# Mutating a minibinder against a phage adenine methyltransferase

The target is a phage N-6-adenine-methyltransferase from Escherichia, or possibly one domain of it.

Target sequence: MSHPIINVGRYHGGSDDWRTPYRLFRNLHREFGFSMDGAATEHDALLPRFTDDINRQSWVGERVFVNPPFSMAEQFLLKAPEADVCVCLVPHRSKTTYWLRCVYTNPFLHEIRTLHRAVKYLPPAGKKGVAARSPFPSCVLIYRNTPRKPKVEVTQTIYCGDTMLLLAVVNRGGLRGRPHMHDAQTLDSFIKLYRQGKPIKYIADALRMPLSTSYRIAQRLS

The site includes a helical face of the target (Y22, F25, R26, H29 and R30), loop residues R19, G33 to S35 and E42 to F50, and the strand residue R63. The binder is a 66-residue miniprotein that meets it through helices 2 and 3.

Starting binder: MPENVKLTPAERAFADRIEFAIKNYVREPTTRMVMRQFLDLARRKRLSDVQKQVIRMMVEDAEAAA

Modelled complex:
Amino acid sequence: MSHPIINVGRYHGGSDDWRTPYRLFRNLHREFGFSMDGAATEHDALLPRFTDDINRQSWVGERVFVNPPFSMAEQFLLKAPEADVCVCLVPHRSKTTYWLRCVYTNPFLHEIRTLHRAVKYLPPAGKKGVAARSPFPSCVLIYRNTPRKPKVEVTQTIYCGDTMLLLAVVNRGGLRGRPHMHDAQTLDSFIKLYRQGKPIKYIADALRMPLSTSYRIAQRLS
Amino acid sequence: MPENVKLTPAERAFADRIEFAIKNYVREPTTRMVMRQFLDLARRKRLSDVQKQVIRMMVEDAEAAA
Repeated sequence: MSHPIINVGRYHGGSDDWRTPYRLFRNLHREFGFSMDGAATEHDALLPRFTDDINRQSWVGERVFVNPPFSMAEQFLLKAPEADVCVCLVPHRSKTTYWLRCVYTNPFLHEIRTLHRAVKYLPPAGKKGVAARSPFPSCVLIYRNTPRKPKVEVTQTIYCGDTMLLLAVVNRGGLRGRPHMHDAQTLDSFIKLYRQGKPIKYIADALRMPLSTSYRIAQRLS
Repeated sequence: MPENVKLTPAERAFADRIEFAIKNYVREPTTRMVMRQFLDLARRKRLSDVQKQVIRMMVEDAEAAA
């Protein structure tokens, strides 16, 4: 068979295509400025440019977001360095053979963001249901089309999944400066009060936070 | 004859809101390009429900930053 019907790079949609929470995508988009959804059909694409077959679409010059089907994650992670930047939302799979190849030993991976709080994925497009917390930890992998400098380790961080605010730096790698870190307990308290419908001014006062900071966090949650 | 996708008043208002945000609030070049692409889809009635939700969030962010 010179051209098999099964295309391993083709996104099929279906029961394992749980969708990215809109707020998570929005917060990443504000940071990265995505031009393309790398794993989508016309029914679940987050961006006007998208592909359902990574073998038929060049990612050169693109700023790509992907939430690939879990069964196909490796193929997407192997393609990720082709993009100017590729931000991948994937389950943390440290025990798989592709994690070693794509994550631990890939010089084009610049950052691993472990997400604090289980991600509440949306049901597949067109299906009834509610957002569901994943049974596994999720991470955000950030690839670029240039390798890390020699002897520079991958940056490893912990982020709040609901706000995409930095909570901790586990390994600086190539990270420069002193990034602003948020206290996880304070942020968890903020989120709880916000979800209870408390006014932002009330939350700011209760947590002894600047009002401007409180409105900025609230925008990430809206 | 190409065209004439007829938009409802609500659809036209949605497209106008996107266009207004592009003209007045959105500065980042990639986001501007994305929103112009969304505007083209809106005018052709080719937006999915998912894309409409993303657009609402992008427009709201742009408006809030103004």

All structures and outcomes here are computed predictions, and none has been checked by experiment. Each design makes a mutation in the template, meaning the best binder so far, beginning with the starting sequence.

## Design 1: F38V

Binder F38, in helix 2, rests against the target's L47 and P48. What happens when its ring gives way to a small, branched valine?

Result: Predicted binding is much weaker, and the template stays. V38 reaches target P48 but not L47. Other contacts rearrange: binder E28 gains a salt bridge to target R63, for example, while binder T31 loses its hydrogen bond to target H29. Valine is probably too short to seat the helix in the same way.

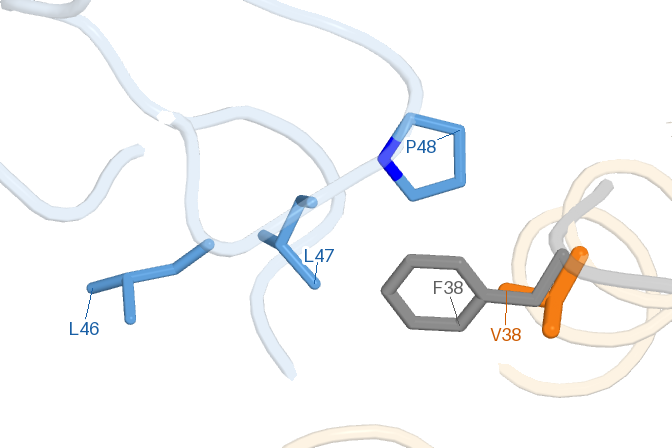
F38V beside target L46, L47 and P48, with the old side chain gray, the new one orange and target residues blue. These views use one predicted model apiece and draw its polar contacts as dashes; a bond that most other predictions lack is treated as absent in the text.

## Design 2: L41Y

Further along helix 2, binder L41 touches target P48. How does a tyrosine fare there?

Result: It comes out far behind in the prediction, so L41 is kept. Y41 still meets target P48, but binder Q37 loses contact with target R49. The larger, more rigid side chain may disturb the neighboring packing.

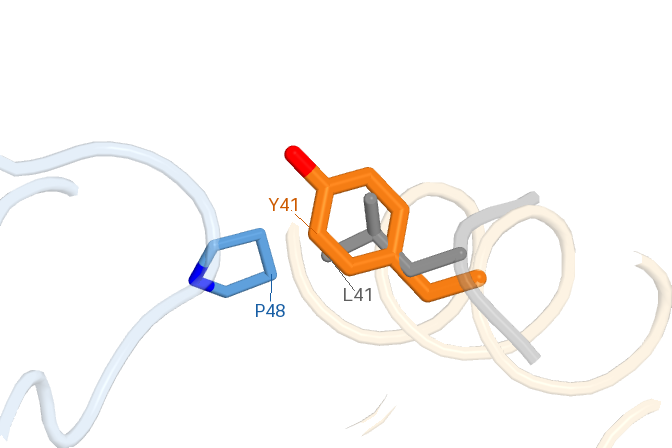
L41Y next to target P48.

## Design 3: D61E

Binder D61, in helix 3, lies against target R26 and forms salt bridges with target R26 and R30. What does the same charge do on a longer side chain?

Result: The mutation is predicted to weaken binding greatly and is dropped. E61 keeps the bridge to target R30 but loses R26. Aspartate's shorter reach seems to place the carboxylate where both arginines can use it.

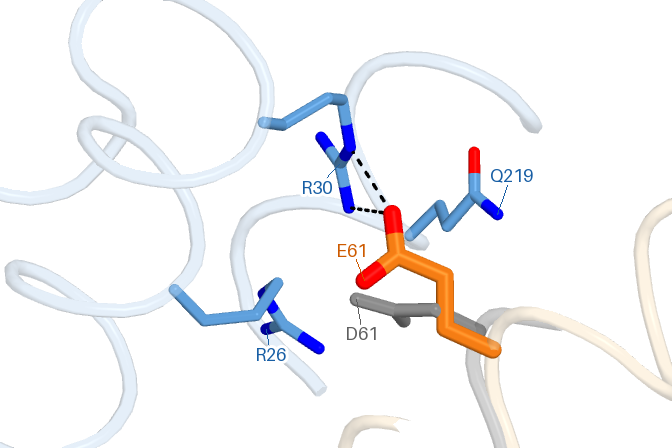
D61E with target R26, R30 and Q219.

## Design 4: V50I

Early in helix 3, binder V50 contacts target D44. Does isoleucine, one carbon larger, help or hurt?

Result: Predicted binding is weaker, and valine stays. I50 touches more of the target, reaching R19, Y22, D44 and L46, so the contacts do not explain the loss. Touching more residues need not mean fitting better.

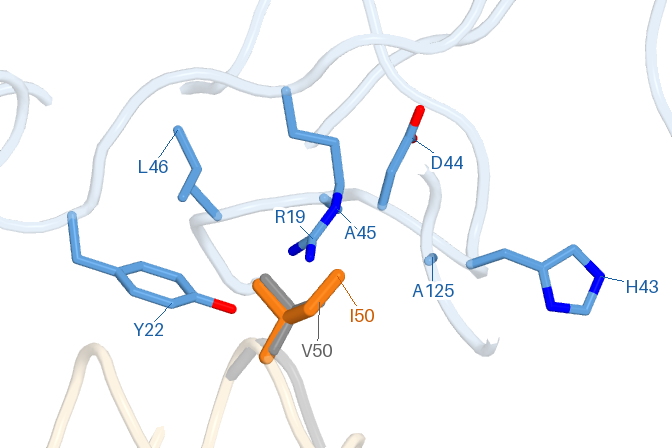
V50I among target R19, Y22, D44 and L46.

## Design 5: M58A

Binder M58, in helix 3, leans on target H29. What follows from trimming it to alanine?

Result: The design comes out behind in the prediction and is set aside. A58 has no stable contact with the target. Although binder M57 picks up target R23, binder T30 loses target G33 and S35, and binder T31 loses its hydrogen bond to target H29. Methionine may therefore support the docking of helix 2 as well as its own patch.

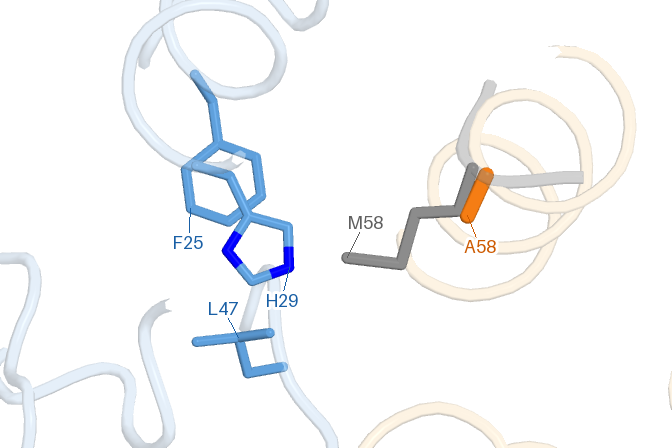
M58A near target F25, H29 and L47.

## Design 6: T31N

Binder T31, in helix 2, hydrogen-bonds to target H29. How does asparagine's amide compare with threonine's hydroxyl?

Result: T31N is predicted to strengthen binding, and this design becomes the template. N31 keeps the hydrogen bond. Binder E60 gains a salt bridge to target R26, while binder D61 stops packing against that arginine and binder T30 leaves target G33. The amide may let the binder settle slightly differently, with the benefit arising partly on the other helix.

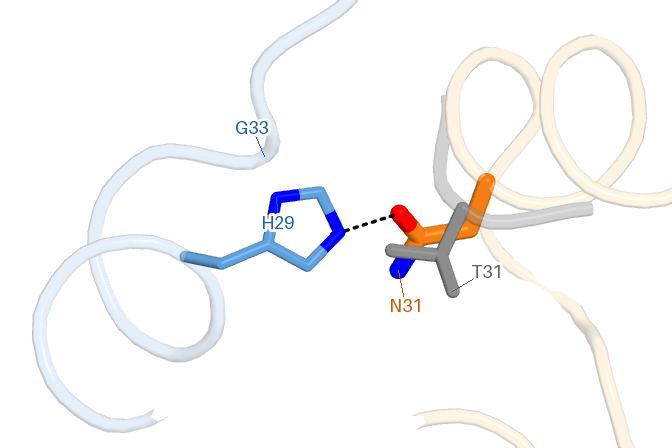
T31N beside target H29 and G33.

## Design 7: V50F

In the template carrying N31, binder V50 sits against target Y22, D44 and L46. What does an aromatic ring do in this spot?

Result: Predicted binding is far weaker, so the template is unchanged. F50 touches target D44 and L46 but not Y22. Along helix 3, binder Q53, V54 and E60 lose their contacts with target Y22, L46 and R26 respectively. Together with V50I, this suggests that side chains larger than valine fit poorly here.

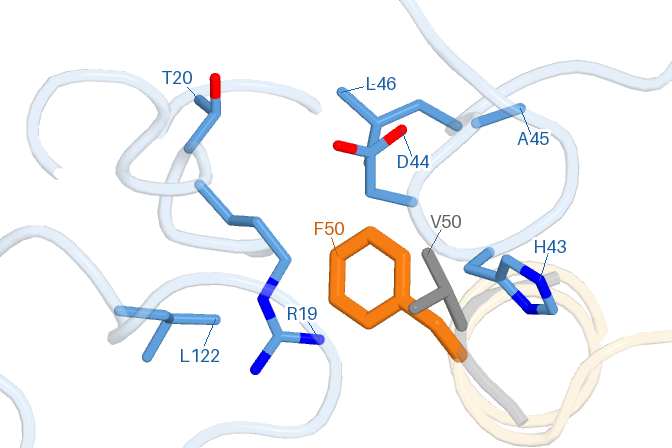
V50F among target R19, H43, D44, A45 and L46.

## Design 8: N31D

Binder N31 hydrogen-bonds to target H29. What changes with aspartate, which has nearly the same shape but a negative charge?

Result: The design falls far behind in the prediction, and N31 remains. The hydrogen bond survives, but binder M57 and E60 lose target R26, and binder V50 loses target L46. Threonine, asparagine and aspartate all make this bond, so it cannot account for their differences. A charge may be costly to shield from water here.

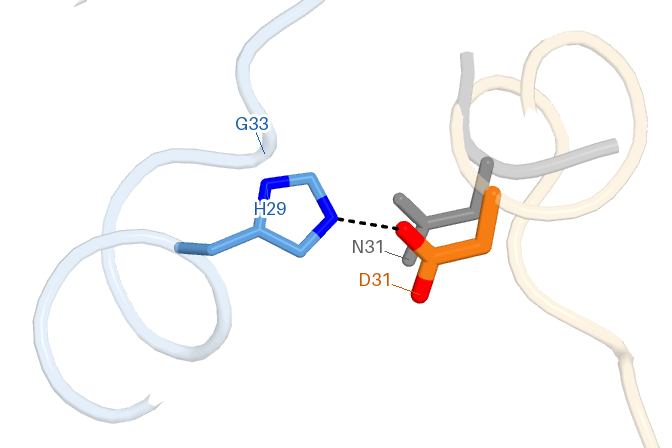
N31D beside target H29 and G33.

## Design 9: E60W

Binder E60, in helix 3, forms a salt bridge with target R26. How does a large, neutral tryptophan compare?

Result: It is predicted to weaken binding and is not carried forward. W60 only grazes target S222, and binder V50 loses target L46. Tryptophan can stack against arginine, but here it apparently offers nothing to replace the charge pair.

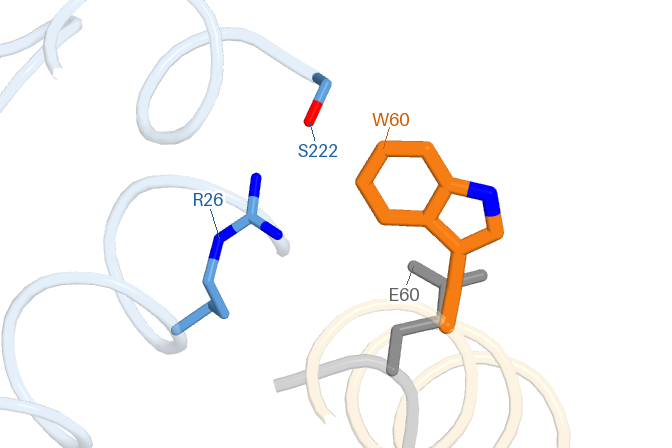
E60W with target R26 and S222.

## Design 10: D61E

Binder D61 now packs against target R30 and bridges to target R26 and R30, sharing R26 with binder E60. How does glutamate fare in this setting?

Result: Again, predicted binding is much weaker, and aspartate stays. E61 makes only glancing contact with target R26, R30 and Q219, and binder E60 loses its salt bridge too. The losses on both templates suggest that this position depends on length as well as charge.

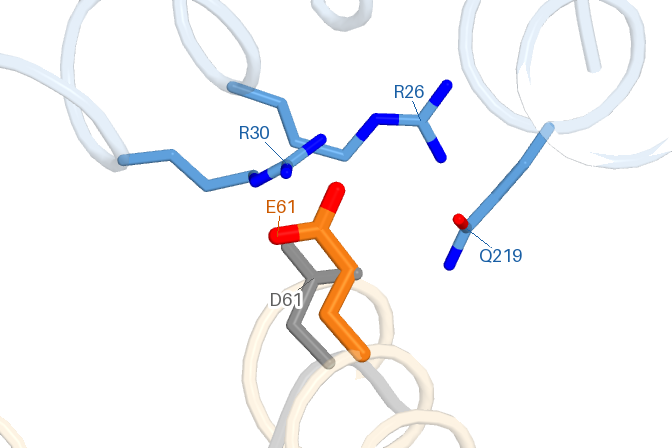
D61E on the N31 template, with target R26, R30 and Q219.

## Design 11: Q51F

Binder Q51, in helix 3, hydrogen-bonds to the backbone of target L47. What is the effect of phenylalanine beside this partly hydrophobic loop?

Result: Q51F comes out far behind in the prediction and is discarded. The binder cannot be placed reliably on the target, so its new contacts are unknown. Phenylalanine's side chain cannot make the hydrogen bond, and that loss or the ring's bulk could be responsible.

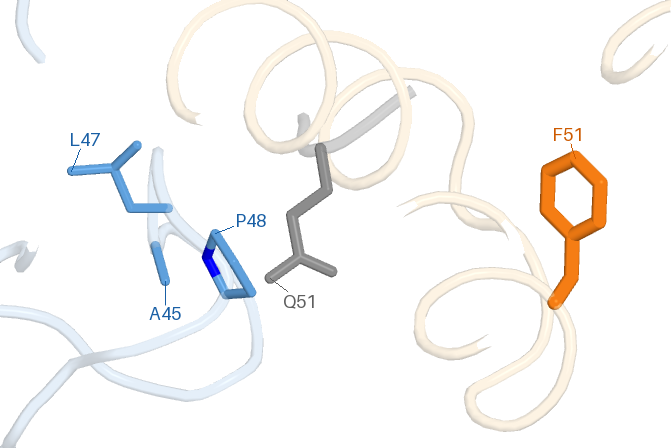
Q51F overlaid on the template's pose, with target A45, L47 and P48.

## Design 12: S48A

Binder S48, in the loop before helix 3, just brushes target E42, H43 and A45. Does removing its hydroxyl matter?

Result: The mutation is predicted to weaken binding sharply, so serine is retained. A48 still skims target E42 and H43, while binder V50 loses target L46 and binder V54 loses target Y22. The light contacts of S48 hardly explain so large an effect. Serine often caps the start of a helix, so it may help position helix 3.

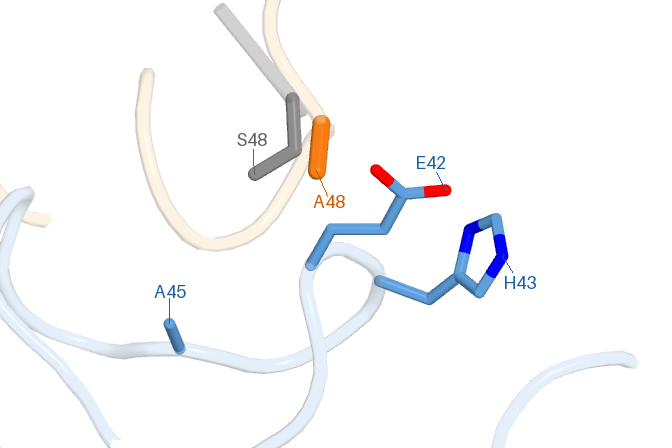
S48A near target E42, H43 and A45.

## Design 13: V34M

Binder V34, in helix 2, lies against target P48. What comes of a longer, flexible methionine?

Result: Predicted binding is far weaker, and the template keeps V34. M34 reaches target H29, L47 and P48, but binder V50 loses target Y22 and L46, and binder E60 loses its bridge to target R26. Extra bulk under helix 2 may shift helix 3 out of place.

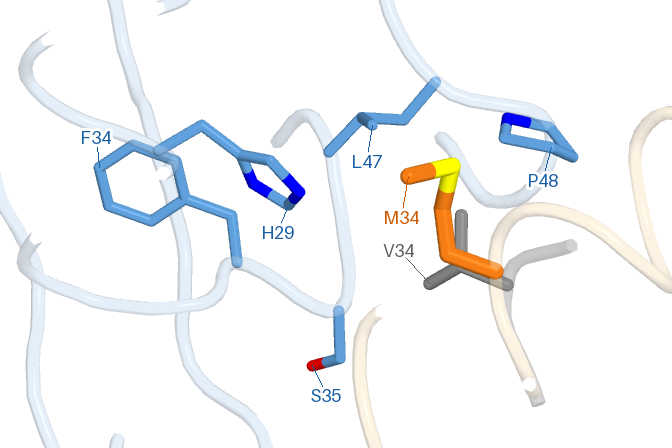
V34M among target H29, F34, S35, L47 and P48.

## Design 14: M57Q

Binder M57, in helix 3, spans target Y22 and R26. How does glutamine, similar in length but polar, perform?

Result: This design lands far behind in the prediction, and methionine stays. Q57 keeps target Y22 but loses R26. Binder V50 and Q53 also lose target Y22, and V50 loses target L46. Methionine's nonpolar chain probably suits the tyrosine ring and the arginine's hydrocarbon stem better than an amide does.

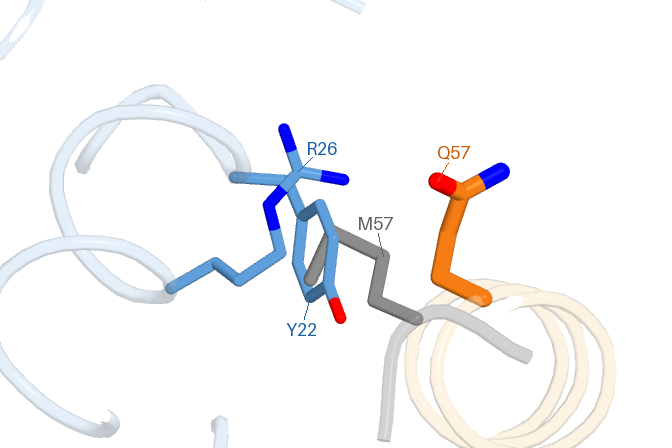
M57Q beside target Y22 and R26.

## Design 15: F38W

Binder F38 covers target L47 and P48. What happens with the larger ring system of tryptophan?

Result: F38W is predicted to weaken binding greatly and is left out. W38 touches the same residues, but binder Q51 loses its hydrogen bond to the target L47 backbone, and binder T30 and V50 lose target S35 and L46 respectively. With valine seemingly too small and tryptophan too large, phenylalanine appears to match the space.

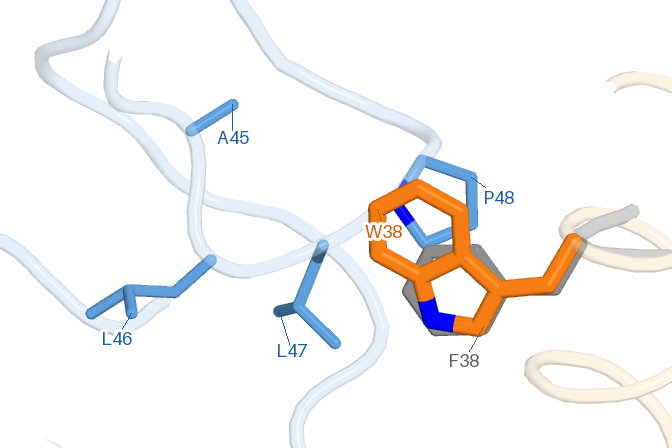
F38W with target A45, L46, L47 and P48.

## Design 16: T30I

Binder T30, in helix 2, contacts target S35. How does isoleucine, also branched but larger and nonpolar, compare?

Result: It comes out ahead in the prediction and becomes the template. I30 lies against target G33 and R63, while binder M33 takes up the contact with target S35. Isoleucine likely suits the exposed glycine backbone and the nonpolar stretch of the arginine.

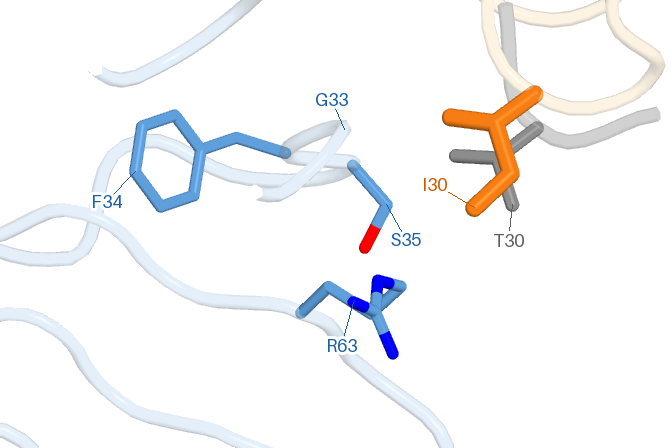
T30I among target G33, F34, S35 and R63.

## The T31N/T30I binder

The best design overall carries T31N/T30I. Its predicted binding is much stronger than that of the starting binder, and its interface is modelled with confidence.

Final binder: MPENVKLTPAERAFADRIEFAIKNYVREPINRMVMRQFLDLARRKRLSDVQKQVIRMMVEDAEAAA

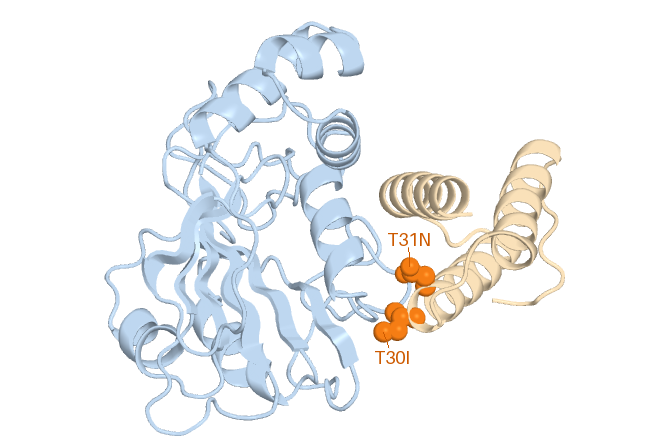
The final complex, with the target pale blue, the binder pale orange and the side chains changed by T31N/T30I as orange spheres.

## What this target wants from a binder

On binder helix 2, the predictions favor nonpolar I30 against target G33 and R63, and the neutral amide of N31 at target H29. Binder V34, Q37, F38 and L41 gather around target P48, with valine, phenylalanine and leucine each preferred to the replacements tried.

On helix 3, they favor a compact V50 by target Y22, D44 and L46, and a Q51 able to hydrogen-bond to the target L47 backbone. Methionines are preferred at binder 57, over target Y22 and R26, and at 58, near target H29. The target's R26 and R30 call for acidic partners: glutamate at binder 60 and the shorter aspartate at 61. Binder S48, just before this helix, is worth keeping despite its light contact.

The predictions argue against extra bulk at binder 34, 41 or 50, resizing the side chain at 38, a negative charge at 31, and aromatic rings in place of the polar groups at 51 and 60. They also favor judging a mutation across the whole interface, since a contact gained on one helix can come with losses on the other.